# Editing an antibody Fv against a bacterial plasmid stabilization protein

The target, a bacterial plasmid stabilization system protein: MPHVIVTAGAAEGLERCRQFLATKAPEAARRAGQAIERQLRLLETAPDIGRPFPEMPELRELVIAFGDSGYVALYRHEPTADAVYVLAFRHQKEAGY

The starting antibody Fv: VH: EVQLVQSGAEVKKPGESLKISCKGSGYRFAGYGIAWVRQMPGKGLEWMGMIELVLSDTRYSPSFQGQVTISADKSITTAYLQWSSLKASDTAMYYCARLVNSPGSRLDYWGQGTLVTVSS VL: DIVMTQTPLSSPVTLGQPASISCRSSQSLVDSDGYNGLSWLQQRPGQPPRLLIYKASNRFSGVPDRFSGSGAGTDFTLKISRVEAEDVGVYYCMQGFRLPRTFGGGTKVEIK

Predicted structure:
Amino acid sequence: MPHVIVTAGAAEGLERCRQFLATKAPEAARRAGQAIERQLRLLETAPDIGRPFPEMPELRELVIAFGDSGYVALYRHEPTADAVYVLAFRHQKEAGY
Amino acid sequence: EVQLVQSGAEVKKPGESLKISCKGSGYRFAGYGIAWVRQMPGKGLEWMGMIELVLSDTRYSPSFQGQVTISADKSITTAYLQWSSLKASDTAMYYCARLVNSPGSRLDYWGQGTLVTVSS
Amino acid sequence: DIVMTQTPLSSPVTLGQPASISCRSSQSLVDSDGYNGLSWLQQRPGQPPRLLIYKASNRFSGVPDRFSGSGAGTDFTLKISRVEAEDVGVYYCMQGFRLPRTFGGGTKVEIK
């Protein structure tokens, strides 16, 4: 039942990814947005589904498949706050957030 | 293109403070980390520590914990390495490098180095 | 700390001949995704290090295909298929698996 909270860092990443795809394929950008929203909602029921982030395993990465590639959301589950904080977002082919 | 440009060479005396810089450009600075690496004259590479800018988290090698401070200013895309009191044994070349922490953690782009000379 | 051991310490090579550099880690470098957190760096005389290989075998952008990496777990190899004059320098392995990050002691490649 944790609330999923998108931080400013994740919102920037989401917008960067949306703009890139929308420039090339506006309808694909809409479908990607829907897929991302659904996958982020999974964190409401399965907050530990993401893979551990190296050296900081209290953080996790949710891999979101889309087409031949996908996206990655960096997040932290905070059980004491009953929340999941999405901290950063990127395309799977980017080297960093 | 990705670039890391470091501040110029320094000649200091023991006991003086120093802050050297590493300015990143050509990429989203806040989306990566910066590591600092020491190379003593004629020696190999030593990992000093890093700042992970996505998380604003700093980590140090045990050998350097308490010896230096690593910091950054995201607004000017610059990382720093600083000493409060230099020693003659701090004479070395200091590199910054961009850290890619996941997957396959690595140091992919490197600064040109800053030579620090501390005369005793 | 993970200890990284390189051999040989020095590798004099005839121009145009192959070179092979070994790196052994004191612990497995396999991460949770199955990748080996092993990088190879080149430091030419008077220059900063540059990345050649990451994830044990992935060639970094702009690195000539005469450089190749192999190995897994604790044993890794960098090969230069045909050594050129510009390949002179010191080569380091680095583990990117656990903090603190650690480097091998370096292997000097030189033309004999």

Binder residues are marked HC (heavy chain) or LC (light chain), and unmarked residues belong to the target. Numbering is sequential along each chain and follows no antibody scheme. All structures and binding effects described here were computed, and none was measured.

The site consisted mostly of two target loops. The first, from Arg51 to Leu59, mixed charged and nonpolar side chains. LC Asp33 and LC Arg101 formed salt bridges with Arg51 and Glu55, respectively, while CDR-H2 and CDR-H3 covered Phe53, Pro54, Met56 and Leu59. The second, the tail from Ala95 to Tyr97, offered its backbone to CDR-H1 for hydrogen bonding.

Each variant was built on and compared with the best design so far, called the template.

## Variant 1

The predicted binding call for HC glycine 31 to glutamine was a loss. HC Gly31 had shared a backbone hydrogen bond with Tyr97, and the variant could not be placed reliably on the target. Glutamine has the same backbone groups, so the position may have needed glycine's small size or conformational freedom.

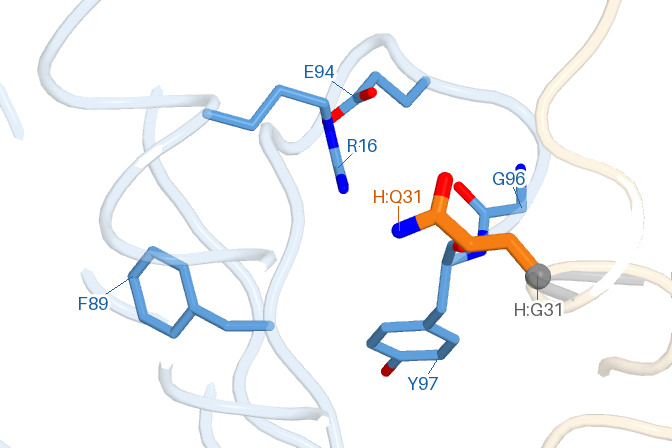
HC glycine 31 to glutamine is overlaid on the template's pose, with the old residue gray, the new one orange and target residues, including Arg16 and Tyr97, blue. Only one of the repeated predictions is pictured each time, with dashes for its possible hydrogen bonds; the text goes by what most predictions agree on, which may be fewer bonds.

## Variant 2

HC arginine 28 to aspartate with HC tyrosine 32 to threonine likely made a looser binder than the template, as modelled. HC Arg28 and HC Tyr32 had hydrogen-bonded to the backbones of Tyr97 and Gly96, respectively. The new arrangement was uncertain. Aspartate should have relieved repulsion from Arg16, but the shorter side chains may have failed to reach the tail.

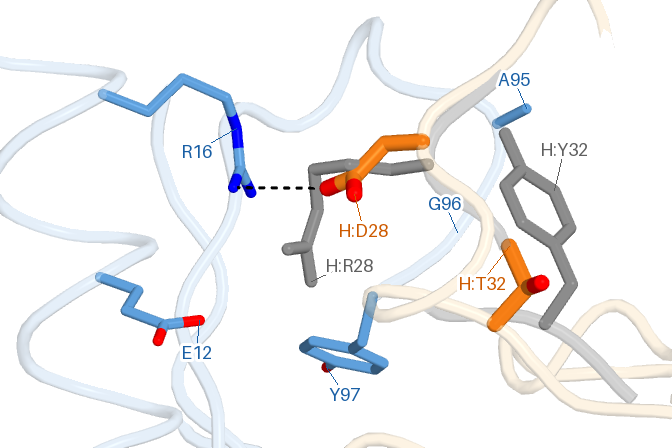
HC arginine 28 to aspartate and tyrosine 32 to threonine appear with Arg16, Gly96 and Tyr97.

## Variant 3

Introduced into the template, HC proline 103 to tryptophan produced a predicted loss in binding. The proline had only grazed Arg90, and no dependable structure emerged for the variant, so contacts did not explain the result. The broad indole ring may have fitted poorly.

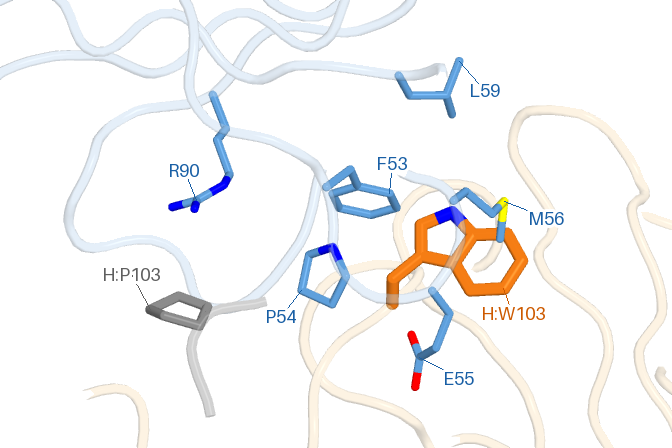
HC proline 103 to tryptophan is overlaid near Phe53, Pro54 and Arg90.

## Variant 4

HC valine 54 to phenylalanine with HC arginine 59 to tyrosine was a computed regression from the template. HC Val54 had rested against Tyr97, while HC Arg59 had brushed Glu55 and Met56. Two added rings might have crowded the interface, but their placement was unresolved and neither edit was tested alone.

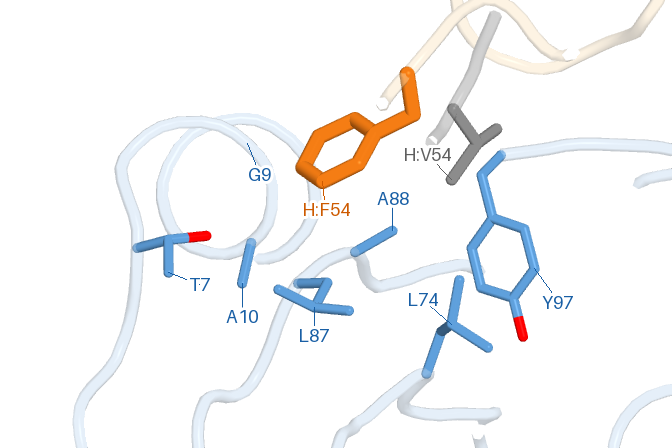
HC valine 54 to phenylalanine is overlaid near Leu74, Leu87 and Tyr97.

## Variant 5

The predicted call for HC glycine 31 to serine, HC valine 100 to serine and LC leucine 99 to isoleucine was a loss in binding. The original residues had contacted Tyr97, Ala95 and Glu55, respectively, so the edits involved both target loops. No clear binding geometry remained, and the cost could not be assigned to one edit.

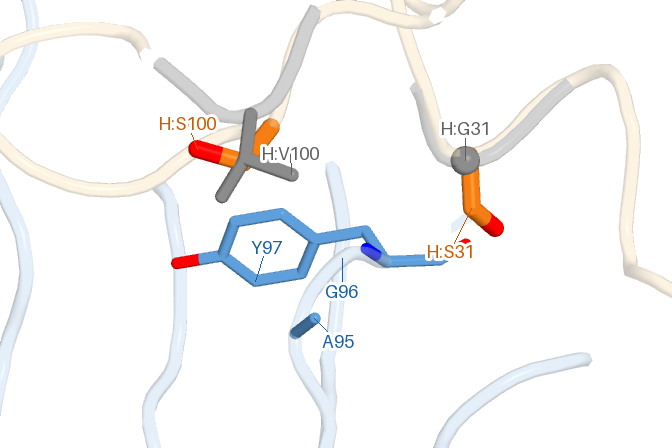
HC glycine 31 to serine and valine 100 to serine are overlaid beside Ala95, Gly96 and Tyr97.

## Variant 6

LC phenylalanine 97 to tyrosine was predicted to make the binder neither tighter nor looser, and it was not kept. Neither ring held a lasting contact with the target, which probably left the added hydroxyl little to do. Elsewhere, HC Arg28 lost its packing against Arg16 and HC Val54 against Tyr97, without evident cost.

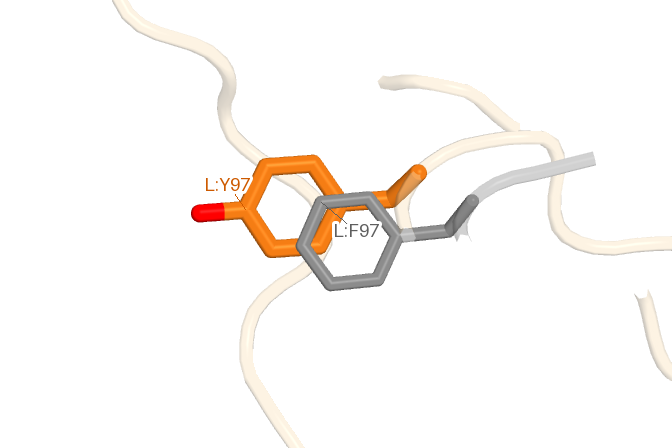
LC phenylalanine 97 to tyrosine appears with no target residue near enough to draw.

## Variant 7

Introduced together, HC serine 102 to arginine and HC proline 103 to tryptophan produced a loss in computed binding. HC Ser102 had lain against Phe53 and Pro54 and hydrogen-bonded to Glu61. Arginine could in principle pair with that glutamate, but no trustworthy pose supported this. The tryptophan had already been unfavorable alone, leaving the arginine's effect unknown.

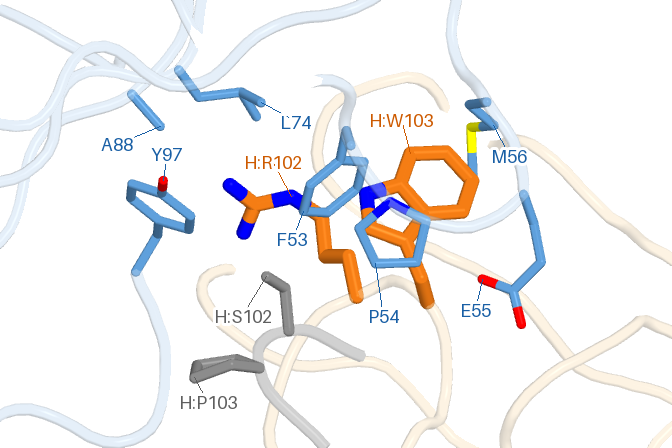
HC serine 102 to arginine and proline 103 to tryptophan are overlaid near Phe53, Pro54 and Glu55.

## Variant 8

HC valine 100 to leucine with HC serine 102 to isoleucine was a predicted step back from the template. HC Val100 had touched Ala95, and HC Ser102 had bonded to Glu61. The variant's position was poorly defined, but both edits added bulk and isoleucine lacked a hydroxyl, either of which might have mattered.

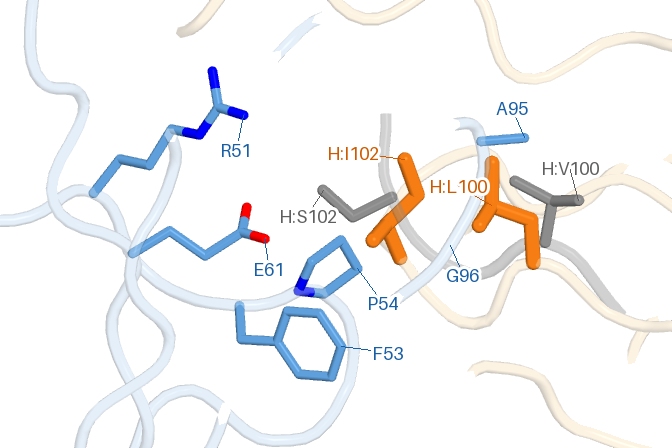
HC valine 100 to leucine and serine 102 to isoleucine are overlaid near Phe53, Glu61 and Ala95.

## Variant 9

The predicted binding call for HC leucine 55 to isoleucine was a gain, and this variant became the template. Leucine had contacted Phe53, Met56 and Leu59. Isoleucine kept the last two and exchanged Phe53 for Leu87, on a target strand. Because these side chains are isomers, the benefit probably came from shape, with branching nearer the backbone better suiting this hydrophobic patch.

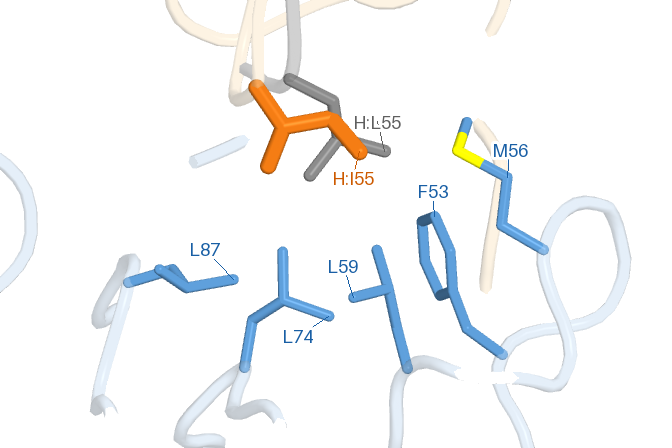
HC leucine 55 to isoleucine appears among Phe53, Met56, Leu59 and Leu87.

## Variant 10

HC tyrosine 32 to proline with HC serine 102 to lysine likely made a far looser binder, according to the prediction. HC Tyr32 had held Ala95 and Gly96, and in this template HC Ser102 had hydrogen-bonded to Arg51, Glu61 and, through its backbone, Arg90. The new contacts could not be established. Proline may have distorted CDR-H1, and lysine may have disrupted a compact polar network.

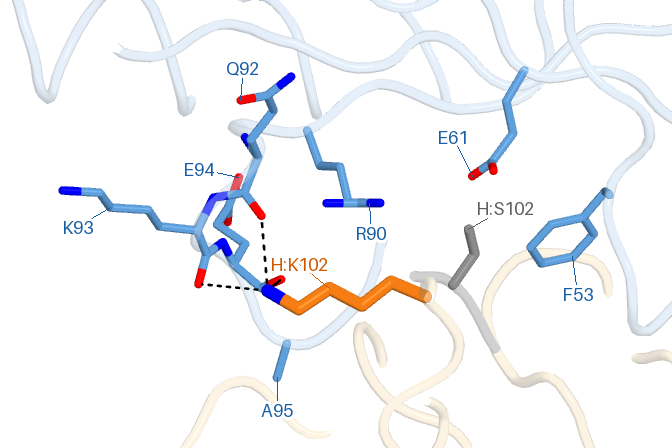
HC serine 102 to lysine appears with Phe53, Glu61 and Arg90.

## Variant 11

Introduced into the template, HC glycine 31 to glutamine, LC serine 32 to arginine and LC leucine 99 to phenylalanine produced a large predicted loss. No reliable complex was obtained. The glutamine had already been costly alone. In addition, LC Ser32 had lain at the edge of Arg51, where arginine might be repelled, and a ring may have fitted less well than LC Leu99 against Glu55.

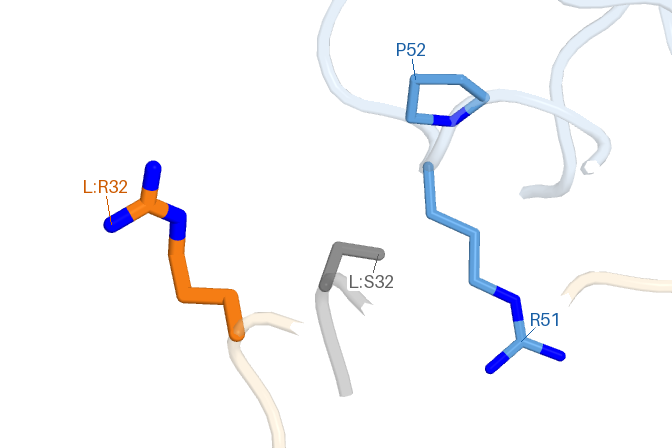
LC serine 32 to arginine is overlaid beside Arg51 and Pro52.

## Variant 12

HC tyrosine 32 to phenylalanine with HC aspartate 57 to threonine amounted to essentially no change in predicted binding, so the template stood. HC Phe32 still lay against Ala95 and Gly96 but lost the hydrogen bond to Gly96, whose backbone now bonded to HC Arg28. HC Thr57 kept the contact with Met56 and removed a negative charge near Glu58. That relief may have offset packing lost elsewhere, at Glu55, Met56 and Ala95.

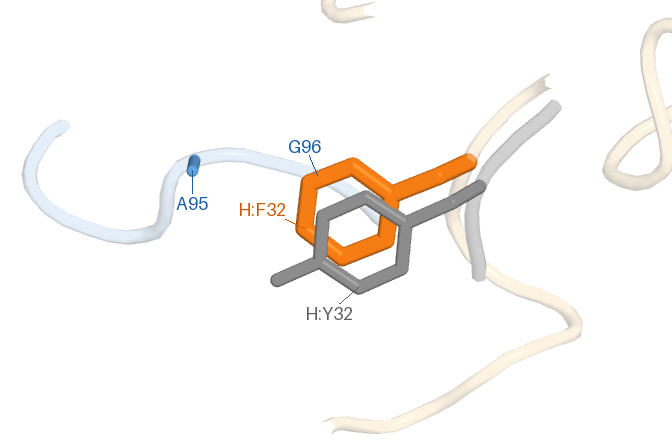
HC tyrosine 32 to phenylalanine appears beside Ala95 and Gly96.

## Variant 13

The computed binding call for HC glutamate 52 to leucine with HC proline 103 to arginine was a large gain, and both edits entered the template. HC Glu52 had touched Met56 while holding a negative charge close to Glu55. Leucine preserved that contact without the charge.

HC Pro103 had scarcely reached the target, whereas arginine lay along Arg51 and Pro54 and hydrogen-bonded to the Pro52 backbone. Its flexible, polar side chain could plausibly do what tryptophan had not. Together the edits apparently outweighed the new like charge near Arg51 and some lost packing, including that of HC Ile55 against Met56 and Leu59. Their separate shares were unknown.

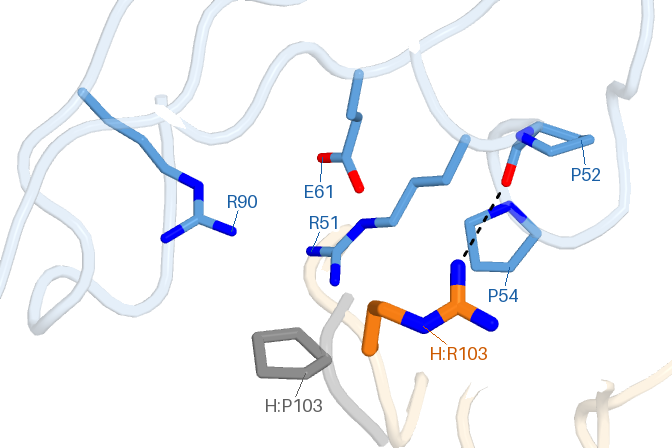
HC proline 103 to arginine appears with Arg51, Pro52, Pro54 and Glu61.

## Variant 14

HC tyrosine 32 to phenylalanine, HC asparagine 101 to leucine and LC glycine 96 to tyrosine likely made a tighter binder, as modelled, and all three were carried forward. HC Asn101 had only skimmed Phe53 in the template, while leucine settled against the ring. HC Phe32 again kept its packing on the tail, and LC Tyr96, like the glycine, hardly met Glu55.

Elsewhere, HC Ile55 regained Leu59 and CDR-L1 added packing against Arg51 and Pro54, while HC Asp57 and HC Val100 lost packing. The nonpolar contact with Phe53 was a plausible contributor, although no variant isolated it.

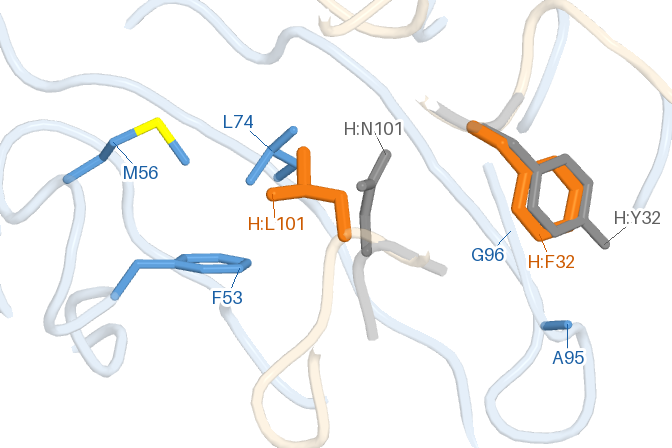
HC asparagine 101 to leucine and tyrosine 32 to phenylalanine appear with Phe53, Ala95 and Gly96.

## Variant 15

Introduced into the template, HC arginine 28 to tyrosine and LC arginine 101 to lysine produced a loss in expected binding. HC Tyr28 removed the like charge near Arg16 and hydrogen-bonded to Glu12, but gave up the bond to the Tyr97 backbone. LC Lys101 retained the salt bridge to Glu55 without arginine's packing. New contacts from HC Leu101 to Tyr97 and HC Ser105 to Glu55 apparently did not compensate.

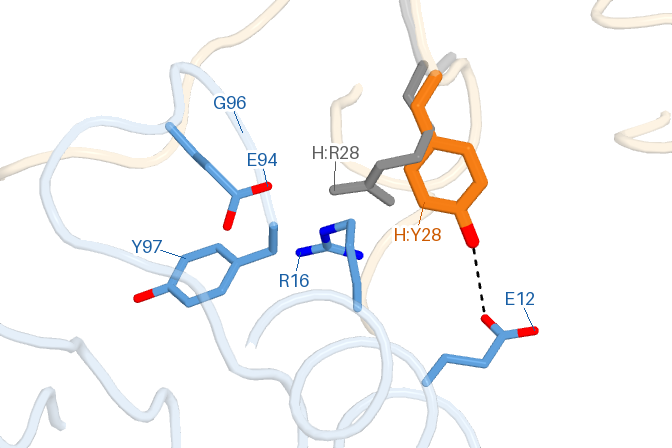
HC arginine 28 to tyrosine appears with Glu12, Arg16 and Tyr97.

## Variant 16

HC glycine 31 to tryptophan, HC valine 100 to tyrosine and LC phenylalanine 97 to tyrosine together were a large predicted regression. HC Trp31 leaned on Arg16, and both CDR-H1 hydrogen bonds to Tyr97 disappeared. CDR-H3 engaged the tail instead, with HC Tyr100 against Ala95 and Gly96 and HC Leu101 bonded to the Tyr97 backbone. LC Tyr97 largely lost the contact that phenylalanine had by then made with Pro54. The rearranged grip on the tail was probably a poor substitute for the original.

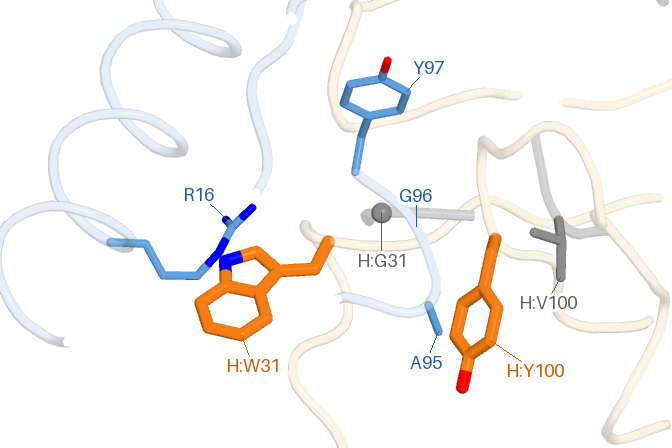
HC glycine 31 to tryptophan and valine 100 to tyrosine appear with Arg16, Ala95, Gly96 and Tyr97.

## The resulting design and its interface

Variant 14 was the best overall, with far better predicted binding than the start. It differed by HC Phe32, HC Leu52, HC Ile55, HC Leu101, HC Arg103 and LC Tyr96.

Its sequence: VH: EVQLVQSGAEVKKPGESLKISCKGSGYRFAGFGIAWVRQMPGKGLEWMGMILLVISDTRYSPSFQGQVTISADKSITTAYLQWSSLKASDTAMYYCARLVLSRGSRLDYWGQGTLVTVSS VL: DIVMTQTPLSSPVTLGQPASISCRSSQSLVDSDGYNGLSWLQQRPGQPPRLLIYKASNRFSGVPDRFSGSGAGTDFTLKISRVEAEDVGVYYCMQYFRLPRTFGGGTKVEIK

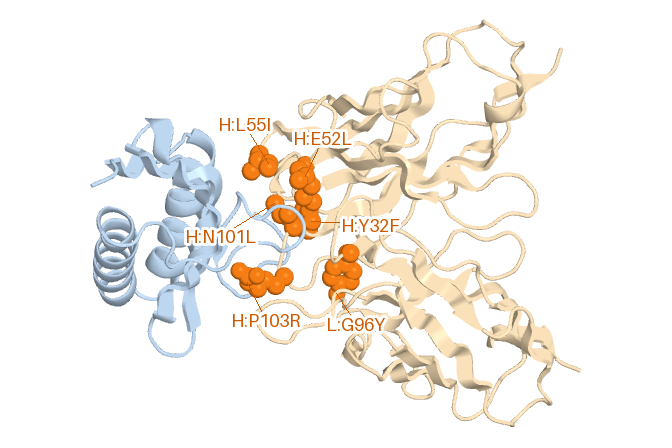
The final complex shows the target in pale blue, the binder in pale orange and the side chains that differ from the start as orange spheres.

At the target's tail, the predictions favored backbone recognition: HC Gly31 and HC Arg28 bonded to Tyr97, with an aromatic ring at HC position 32 against Ala95 and Gly96. The ring's hydroxyl appeared dispensable. On the hydrophobic surface they favored aliphatic side chains, with HC Leu52 on Met56, HC Val54 on Tyr97, HC Ile55 on Leu59 and Leu87, and HC Leu101 on Phe53.

The favored design also paired the surrounding charges, joining LC Asp33 to Arg51, LC Arg101 to Glu55, HC Arg59 to Glu58 and HC Arg103 to Glu61. HC Arg103 additionally bonded to the backbones of Arg51 and Pro52. Like HC Arg28, it suggested that a nearby like charge was tolerable when the side chain supplied hydrogen bonds to the target's backbone.

The predictions argued most directly against glutamine at HC position 31 and tryptophan at HC position 103. With less certainty, because the edits came in groups, they favored avoiding any other replacement of HC Gly31, an acid at HC position 52, a nonaromatic residue at HC position 32 and larger side chains in place of HC Ser102.